User: Which surface of the target does this nanobody cover? The target is a Halobacterial output domain-containing protein from Natrarchaeobaculum sulfurireducens, perhaps just one domain of it.
Target sequence: MVRTDHCCPPENTQVEFQTERKRSESMVQAIVRALSTTKGVPVTELDSLYESINTEAVNSLFGHAETRHTAICLEFTHQDHTVTVTQSGAIYVRSSDDEYG
Starting nanobody, numbered sequentially along the chain: QVQLVESGGGLVQAGGSLRLSCAASGFTFKPIMERWYRQAPGKEREWVAAINIESGSTYYADSVKGRFTISRDNAKNTVYLQMNSLKPEDTAVYYCNVATLMSSSVTLYYWGQGTQVTVSA

Modelled complex:
Amino acid sequence: MVRTDHCCPPENTQVEFQTERKRSESMVQAIVRALSTTKGVPVTELDSLYESINTEAVNSLFGHAETRHTAICLEFTHQDHTVTVTQSGAIYVRSSDDEYG
Amino acid sequence: QVQLVESGGGLVQAGGSLRLSCAASGFTFKPIMERWYRQAPGKEREWVAAINIESGSTYYADSVKGRFTISRDNAKNTVYLQMNSLKPEDTAVYYCNVATLMSSSVTLYYWGQGTQVTVSA
């Protein structure tokens, strides 16, 4: 049995939105779609994300060729949301706690 | 190509000790933290211990403080978890985790395949 949730947030993290990368999308495209859906904005308003993410590196990490020795998870914060992406293609979006002082 | 290889798991009686190793290589991005997690059957994965690579500071979950020690050999890029006074409730698959900075706001985590630790009464 293969477990694909190793990179899920490890504890009682409240997830606002969950999706999966579509076969027709790159991983960066899937991330942008998830943030667009969660924030309620068009994908064109997320251009600053492309500047803050190394798109080539992200896409190559989650490309067709899988990592055979290591499960990979990307985690980052964009504005007030934290995004977690697993190697299986699951994408989790949650509110960031950084606003609490 | 990044590789994380855990070893040192096995079967041990309560009160015994094991030393886990996590050998790491091939990082493109700067490693900043190395951590151990564990997951028992039917339970959520939980954090166990962490070490800051630059400062050497160590951190432990309350359930393992005083019994487990995390350390790192920088020359070998290897992290160790010394587990003493083991209890049946420590039975789990133990995972090595490395956090790297892809940028100042983006963290990329790598997970090993895990090593089984079984503590018999």

Model: It covers mainly the edge of a target strand, Ala71 to Phe76. The binder's CDR3 runs alongside, with Thr107, Tyr109 and Trp111 forming backbone-to-backbone hydrogen bonds with the target's Glu75, Cys73 and Ala71. Between them, binder Leu108 reaches a greasy patch made by target Leu61, Ile72 and Leu74. Framework residues touch the target's His6, Cys7, His69 and Thr70. All of this is computed, not measured: the poses are modelled, and the effect of each change is inferred from how a structure prediction model rates the interface.

User: Take a first variant with two replacements, p.Thr107Ile and p.Leu108Arg. What happens?

Model: Thr107 offers its backbone to Glu75, while Leu108 fills the greasy patch. The predicted effect of the pair is negative, so the starting design stays the baseline. The model doesn't settle on a placement for either new residue. A likely reason is that arginine brings a positive charge to a nonpolar patch, though the isoleucine's share can't be separated.

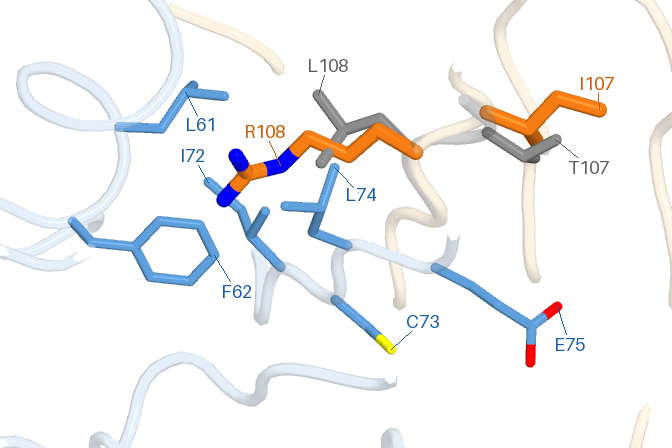
Close-up of p.Thr107Ile and p.Leu108Arg, with old side chains gray, new ones orange, and target residues including Leu61, Ile72, Leu74 and Glu75 blue. Throughout, dashed lines are the polar contacts of just the one model drawn; the description keeps to bonds found in a majority of the models.

User: What about p.Ser103Val, also in CDR3?

Model: Ser103 makes only slight contact with the target's Ser52. Even so, this replacement is disfavored by the calculation, and the baseline is unchanged. Valine's position is uncertain, and the contacts don't explain the result.

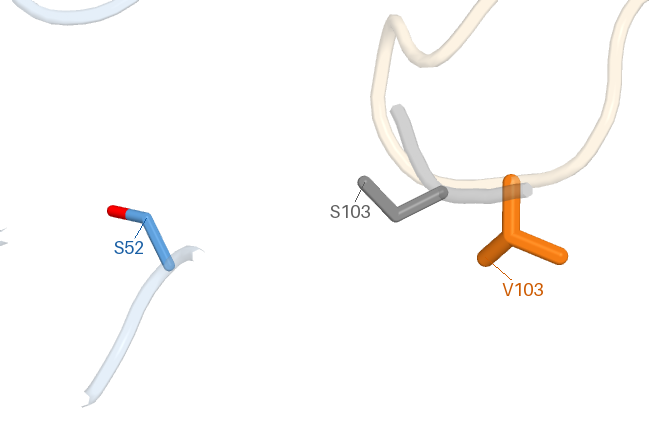
Close-up of p.Ser103Val near target residue Ser52.

User: And p.Leu108Asp together with p.Tyr109His?

Model: Leu108 is the residue in the greasy patch. Tyr109 lies against target Cys73 and Glu75, hydrogen-bonds to Glu75, and pairs with Cys73 through its backbone. The calculation disfavors this variant too, and the baseline stands. Neither new side chain is placed with confidence. Aspartate's negative charge probably suits the nonpolar patch poorly, but the histidine may also contribute.

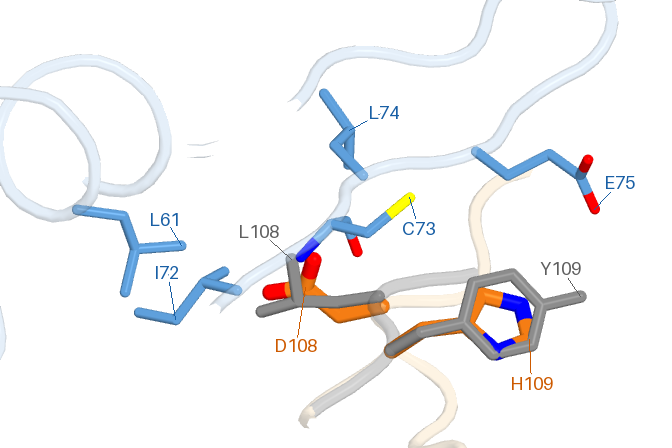
Close-up of p.Leu108Asp and p.Tyr109His by target residues Leu61, Ile72, Cys73, Leu74 and Glu75.

User: Val106 sits against target Leu74 and Phe76. What does p.Val106Arg do there?

Model: Its predicted effect is negative, so valine remains in the baseline. The model gives no dependable position for the arginine. A long, charged side chain is probably a poor replacement for a compact, greasy one beside leucine and phenylalanine.

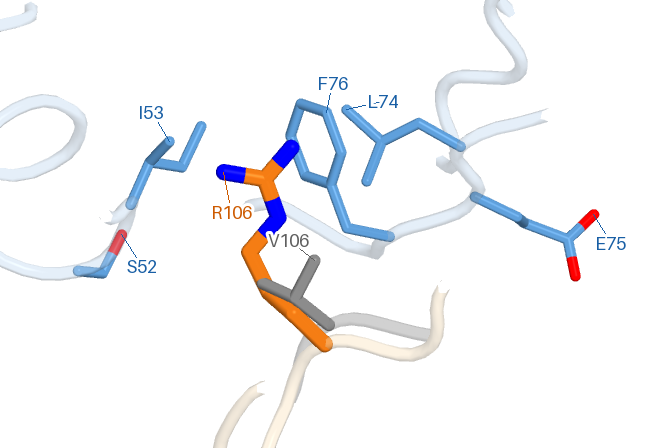
Close-up of p.Val106Arg near target residues Ser52, Ile53, Leu74, Glu75 and Phe76.

User: Next along is Tyr110, which rests on target Thr70 and Ile72. How does p.Tyr110Met fare?

Model: The predicted effect is neutral, and the baseline keeps its tyrosine. Methionine still covers Ile72 but no longer reaches Thr70. Being nonpolar, it can plausibly do enough of tyrosine's work against the isoleucine.

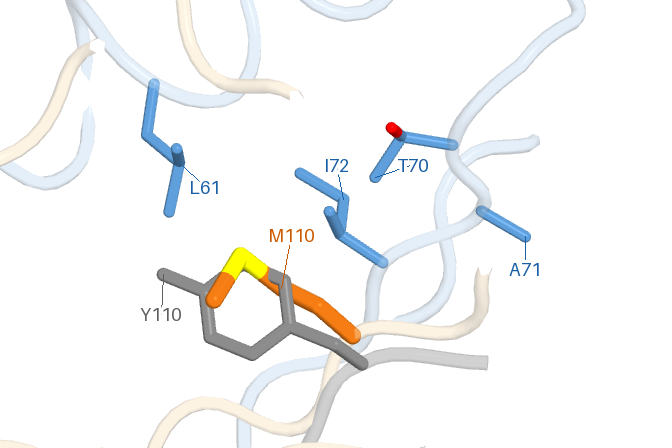
Close-up of p.Tyr110Met by target residues Leu61, Thr70, Ala71 and Ile72.

User: Then p.Thr107His, where the threonine's listed contact is its backbone pairing with Glu75?

Model: The calculation neither favors nor disfavors it, and the baseline is kept. The backbone pairing with Glu75 survives. That bond doesn't depend directly on the side chain, which may be why the exchange is tolerated.

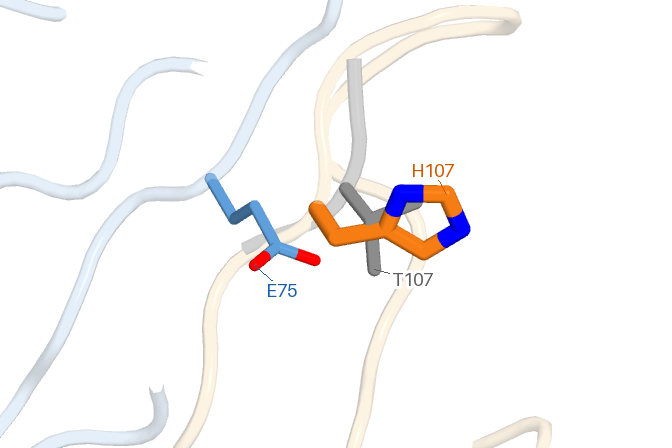
Close-up of p.Thr107His beside target residue Glu75.

User: Back at Tyr110, what if only the hydroxyl goes, as in p.Tyr110Phe?

Model: Again there is no real predicted change, and tyrosine stays in the baseline. Phenylalanine's exact placement is unclear. Since it keeps the aromatic ring, the result suggests that tyrosine's hydroxyl matters little here.

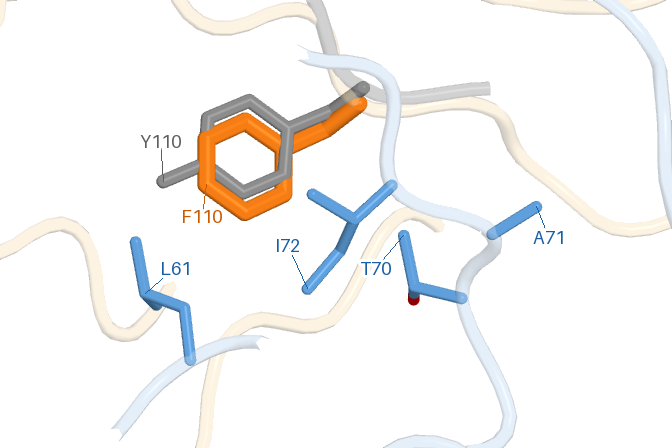
Close-up of p.Tyr110Phe by target residues Leu61, Thr70, Ala71 and Ile72.

User: And a larger aromatic at 107, p.Thr107Tyr, in place of the threonine that pairs with Glu75?

Model: The predicted effect is positive, so Tyr107 joins the baseline. Its backbone pairing with Glu75 is retained, while contacts shift elsewhere. The side chains of binder Tyr37 and Trp47 now hydrogen-bond to the backbones of target His6 and Thr4. Binder Arg45 loses its contacts with His6, Leu4 loses its backbone bond to Thr70, and binder Glu44 comes near the like-charged Glu11. The tyrosine side chain shows no new contact of its own, so the gain isn't explained directly.

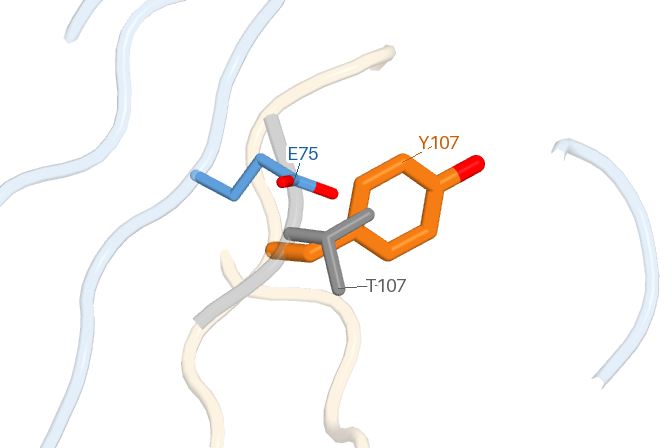
Close-up of p.Thr107Tyr beside target residue Glu75.

User: From that baseline, consider p.Met33Asn in CDR1. Met33 only grazes target Thr4.

Model: The calculation sees no meaningful difference, and methionine stays. Asparagine makes no lasting target contact. Tyr37 also loses its bond to His6, and Trp47 its contacts with Thr4 and Asp5. The unchanged rating suggests that these framework contacts carry little weight in the prediction.

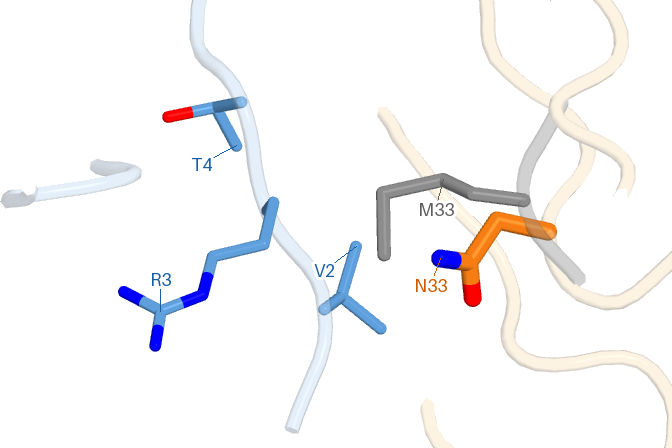
Close-up of p.Met33Asn near target residues Val2, Arg3 and Thr4.

User: What does p.Tyr109Val do? In this baseline Tyr109 touches Cys8 as well as Cys73 and Glu75, and keeps its hydrogen bonds to the latter two.

Model: It is strongly disfavored by the calculation, and the baseline keeps Tyr109. The valine has no reliable modelled position. It lacks both the aromatic ring and the polar hydroxyl, a likely reason for the large loss. As this is a single replacement, the result belongs to position 109 alone.

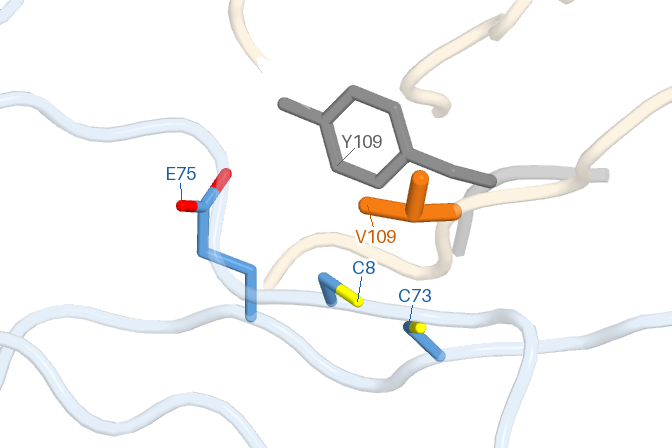
Close-up of p.Tyr109Val by target residues Cys8, Cys73 and Glu75.

User: Now p.Ser105Gly with p.Leu108Phe. Ser105 lightly touches Glu75, Phe76 and Thr77, and Leu108 lies on Leu61 and Leu74.

Model: The pair has a negative predicted effect, leaving the baseline as it was. Neither residue is confidently placed. Phenylalanine is nonpolar, so polarity isn't an obvious objection, but it is bulkier than leucine and may fit less well. The glycine could equally be responsible.

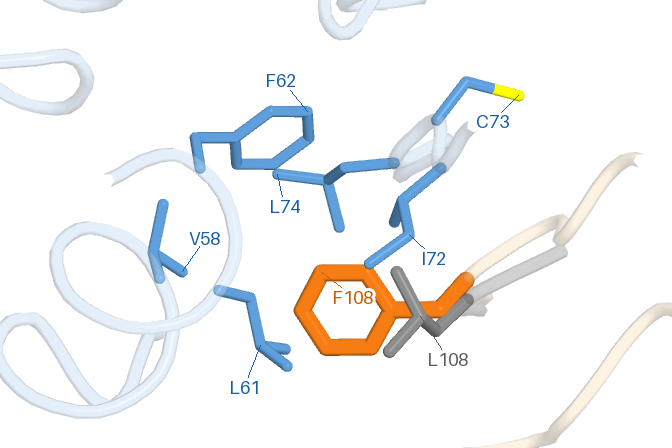
Close-up of p.Leu108Phe by target residues Val58, Leu61, Phe62, Ile72, Cys73 and Leu74.

User: Would p.Ser103Gly matter, given that Ser103 has only that faint contact with Ser52?

Model: Its predicted effect is negligible, and serine is retained. Glycine has no steady target contact. Val106 gains contact with Leu74, while Tyr109 loses its contacts with Glu75. Valine was disfavored at 103 in the earlier baseline, so a small residue may suit this position better than a bulky one.

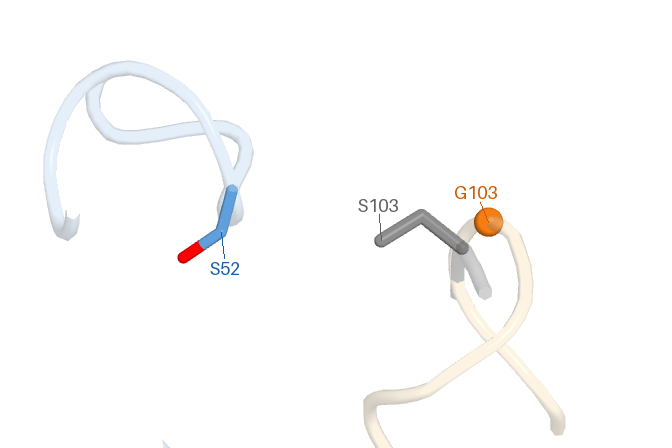
Close-up of p.Ser103Gly near target residue Ser52.

User: What of p.Tyr59Arg plus p.Tyr109Glu? Tyr59, in CDR2, rests on target Thr4, and Tyr109 has its usual partners, Cys8, Cys73 and Glu75.

Model: The variant is disfavored by the calculation, so both tyrosines stay in the baseline. The model is unsure of both new side chains. A glutamate at 109 would bring negative charge near the target's Glu75, which may repel it. The arginine at 59 could also play a part.

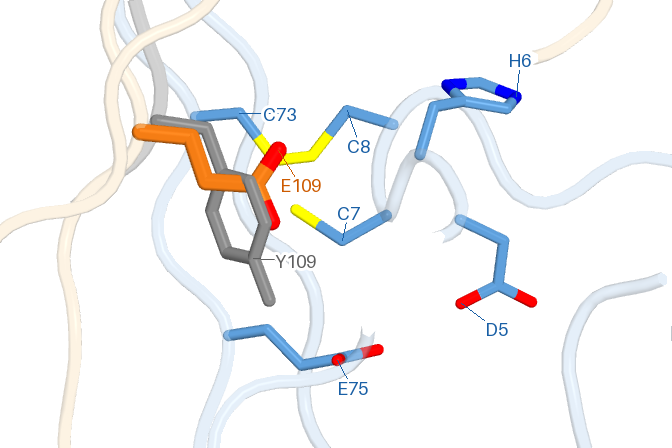
Close-up of p.Tyr109Glu near target residues Asp5, His6, Cys7, Cys8, Cys73 and Glu75.

User: Then try the opposite charge: p.Tyr109Arg, along with p.Arg35Gln. Arg35 makes slight contact with Thr4 and His6.

Model: That has a negative predicted effect as well, and the baseline doesn't move. Neither replacement gets a trustworthy position. Attraction to Glu75 evidently isn't enough to rescue the pair; losing tyrosine's aromatic ring may be part of the cost, though the change at 35 clouds the reading.

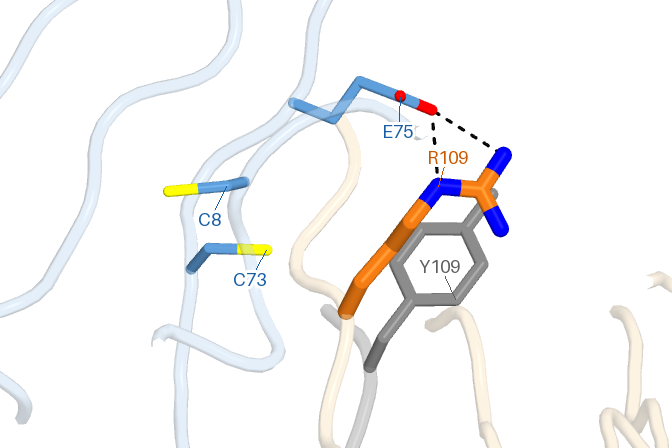
Close-up of p.Tyr109Arg by target residues Cys8, Cys73 and Glu75.

User: And p.Arg35His with p.Leu108His, changing the same lightly placed arginine and the leucine on Leu61 and Leu74?

Model: The predicted effect is strongly negative, and the baseline is retained. Both histidines are poorly defined in the model. At 108, a polar ring probably suits the greasy patch less well than leucine, but the two changes weren't separated.

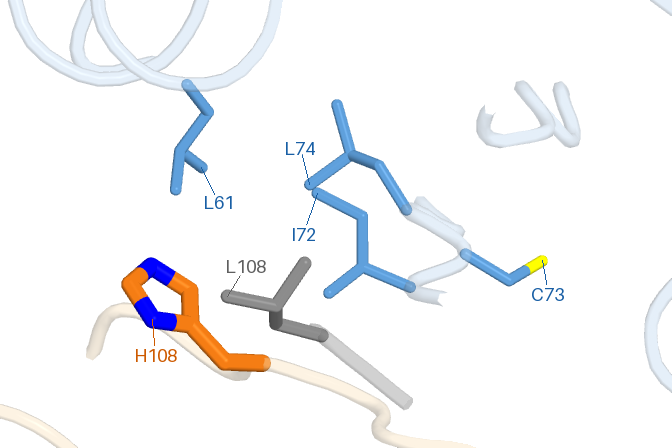
Close-up of p.Leu108His by target residues Leu61, Ile72, Cys73 and Leu74.

User: Val106 now touches Phe76. What if it is trimmed, p.Val106Ala?

Model: This replacement is strongly favored by the calculation, and Ala106 enters the baseline alongside Tyr107. Alanine touches both Ile53 and Phe76. Nearby, binder Met102 also reaches Ile53, and the Ser105 side chain hydrogen-bonds to the backbone of Ser52. The smaller side chain may let the loop sit closer to the target.

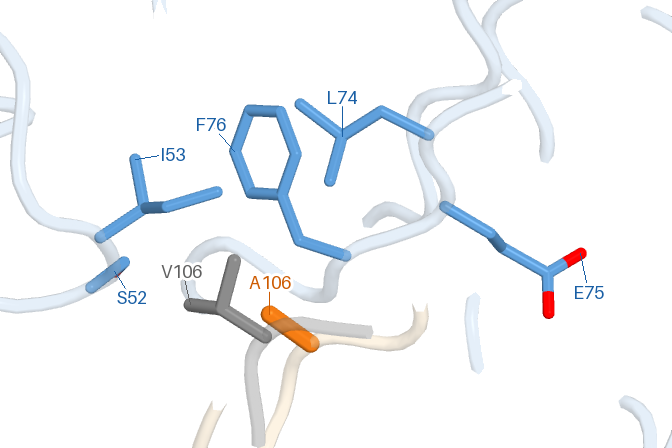
Close-up of p.Val106Ala near target residues Ser52, Ile53, Leu74, Glu75 and Phe76.

User: Does that Ser105 matter? Consider p.Ser105Gly, which removes the side chain bonded to Ser52. Ser105 also pairs with Thr77 through its backbone.

Model: The calculation disfavors it by a large margin, and serine stays in the baseline. The glycine isn't confidently placed. It can't make the side-chain bond to Ser52, and its extra flexibility may also leave the loop less well held.

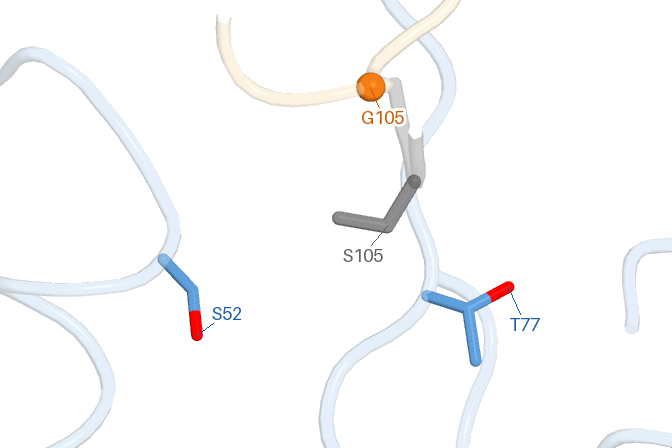
Close-up of p.Ser105Gly near target residues Ser52 and Thr77.

User: What about p.Ser105Thr with p.Leu108Phe, when Leu108 again touches Leu61, Ile72 and Leu74?

Model: The predicted effect is negative, so the baseline holds. Thr105 keeps the backbone pairing with Thr77 but loses the bond to Ser52. Phe108 touches more of the patch, including Val58 and Phe62, and binder Phe29 moves onto Ala57 and Leu61. Yet Met102 leaves Leu61 and Ala106 leaves Ile53. Broader greasy contact evidently doesn't guarantee a better prediction, and the two replacements can't be judged apart.

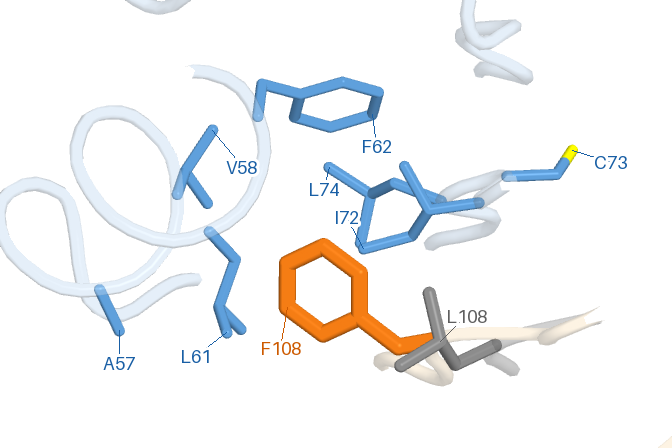
Close-up of p.Leu108Phe by target residues Ala57, Val58, Leu61, Phe62, Ile72, Cys73 and Leu74.

User: And p.Ser104Pro with p.Ser105Gly? Ser104 has no steady target contact, while Ser105 has its bonds to Ser52 and Thr77.

Model: Together they are favored by the calculation, and both enter the baseline. Gly105 keeps the backbone pairing with Thr77 without the Ser52 bond. Pro104 still doesn't touch the target steadily. Glycine alone was strongly disfavored in the same baseline, so its neighbor changes the picture, perhaps because rigid proline offsets glycine's flexibility. Proline alone is untested.

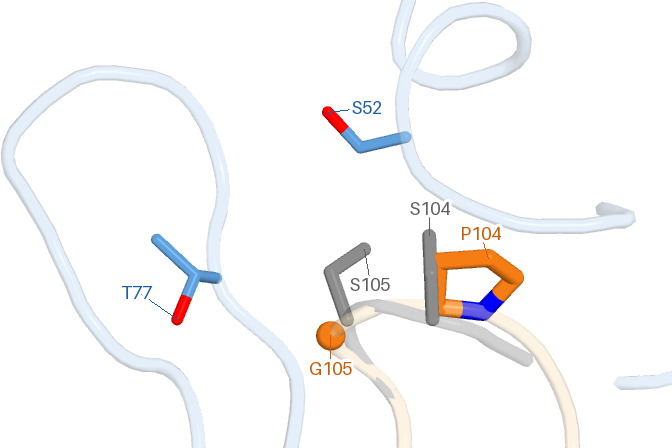
Close-up of p.Ser104Pro and p.Ser105Gly near target residues Ser52 and Thr77.

User: Where does that leave the design, and what does this target want from a binder?

Model: The last baseline is the overall best, carrying Pro104, Gly105, Ala106 and Tyr107. It is predicted to be far better than the start, with a confidently modelled interface, though whether it really binds is unknown.
Final nanobody: QVQLVESGGGLVQAGGSLRLSCAASGFTFKPIMERWYRQAPGKEREWVAAINIESGSTYYADSVKGRFTISRDNAKNTVYLQMNSLKPEDTAVYYCNVATLMSPGAYLYYWGQGTQVTVSA

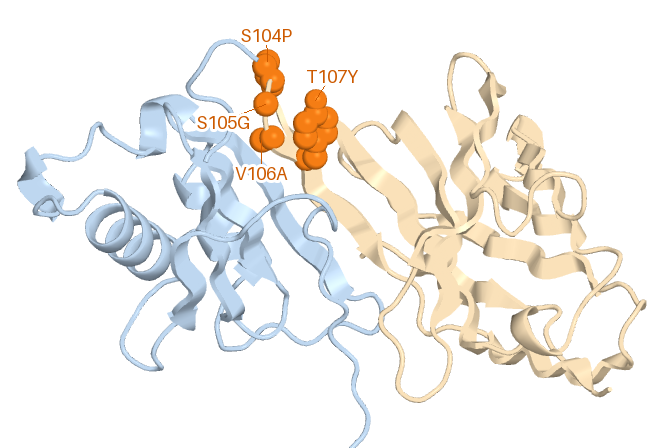
The whole final complex, target pale blue and binder pale orange, with the side chains that differ from the start as orange spheres.

User: And the lessons, position by position?

Model: The predictions favor a CDR3 that pairs along the target strand, with backbone bonds from 105, 107, 109 and 111 to Thr77, Glu75, Cys73 and Ala71. Between these, 108 wants a nonpolar side chain for Leu61, Ile72 and Leu74, and leucine is the best tried. Arginine, aspartate, histidine and phenylalanine all fared worse, though always alongside another change.

Position 109 favors tyrosine against Cys8, Cys73 and Glu75. Valine alone was costly, and the histidine, glutamate and arginine variants also lost ground, each in company. At 106, small and nonpolar is favored beside Ile53 and Phe76: alanine over valine, and valine over arginine. At 107, tyrosine improved on threonine, while histidine made no difference.

Position 110 is more forgiving, accepting tyrosine, phenylalanine or methionine over Ile72. At 103, serine or glycine looks safer than valine. Glycine at 105 is best avoided unless proline precedes it, since only the pair was favored. Above all, the predictions advise against putting charge into the greasy patch, or assuming that more contact means a better binder.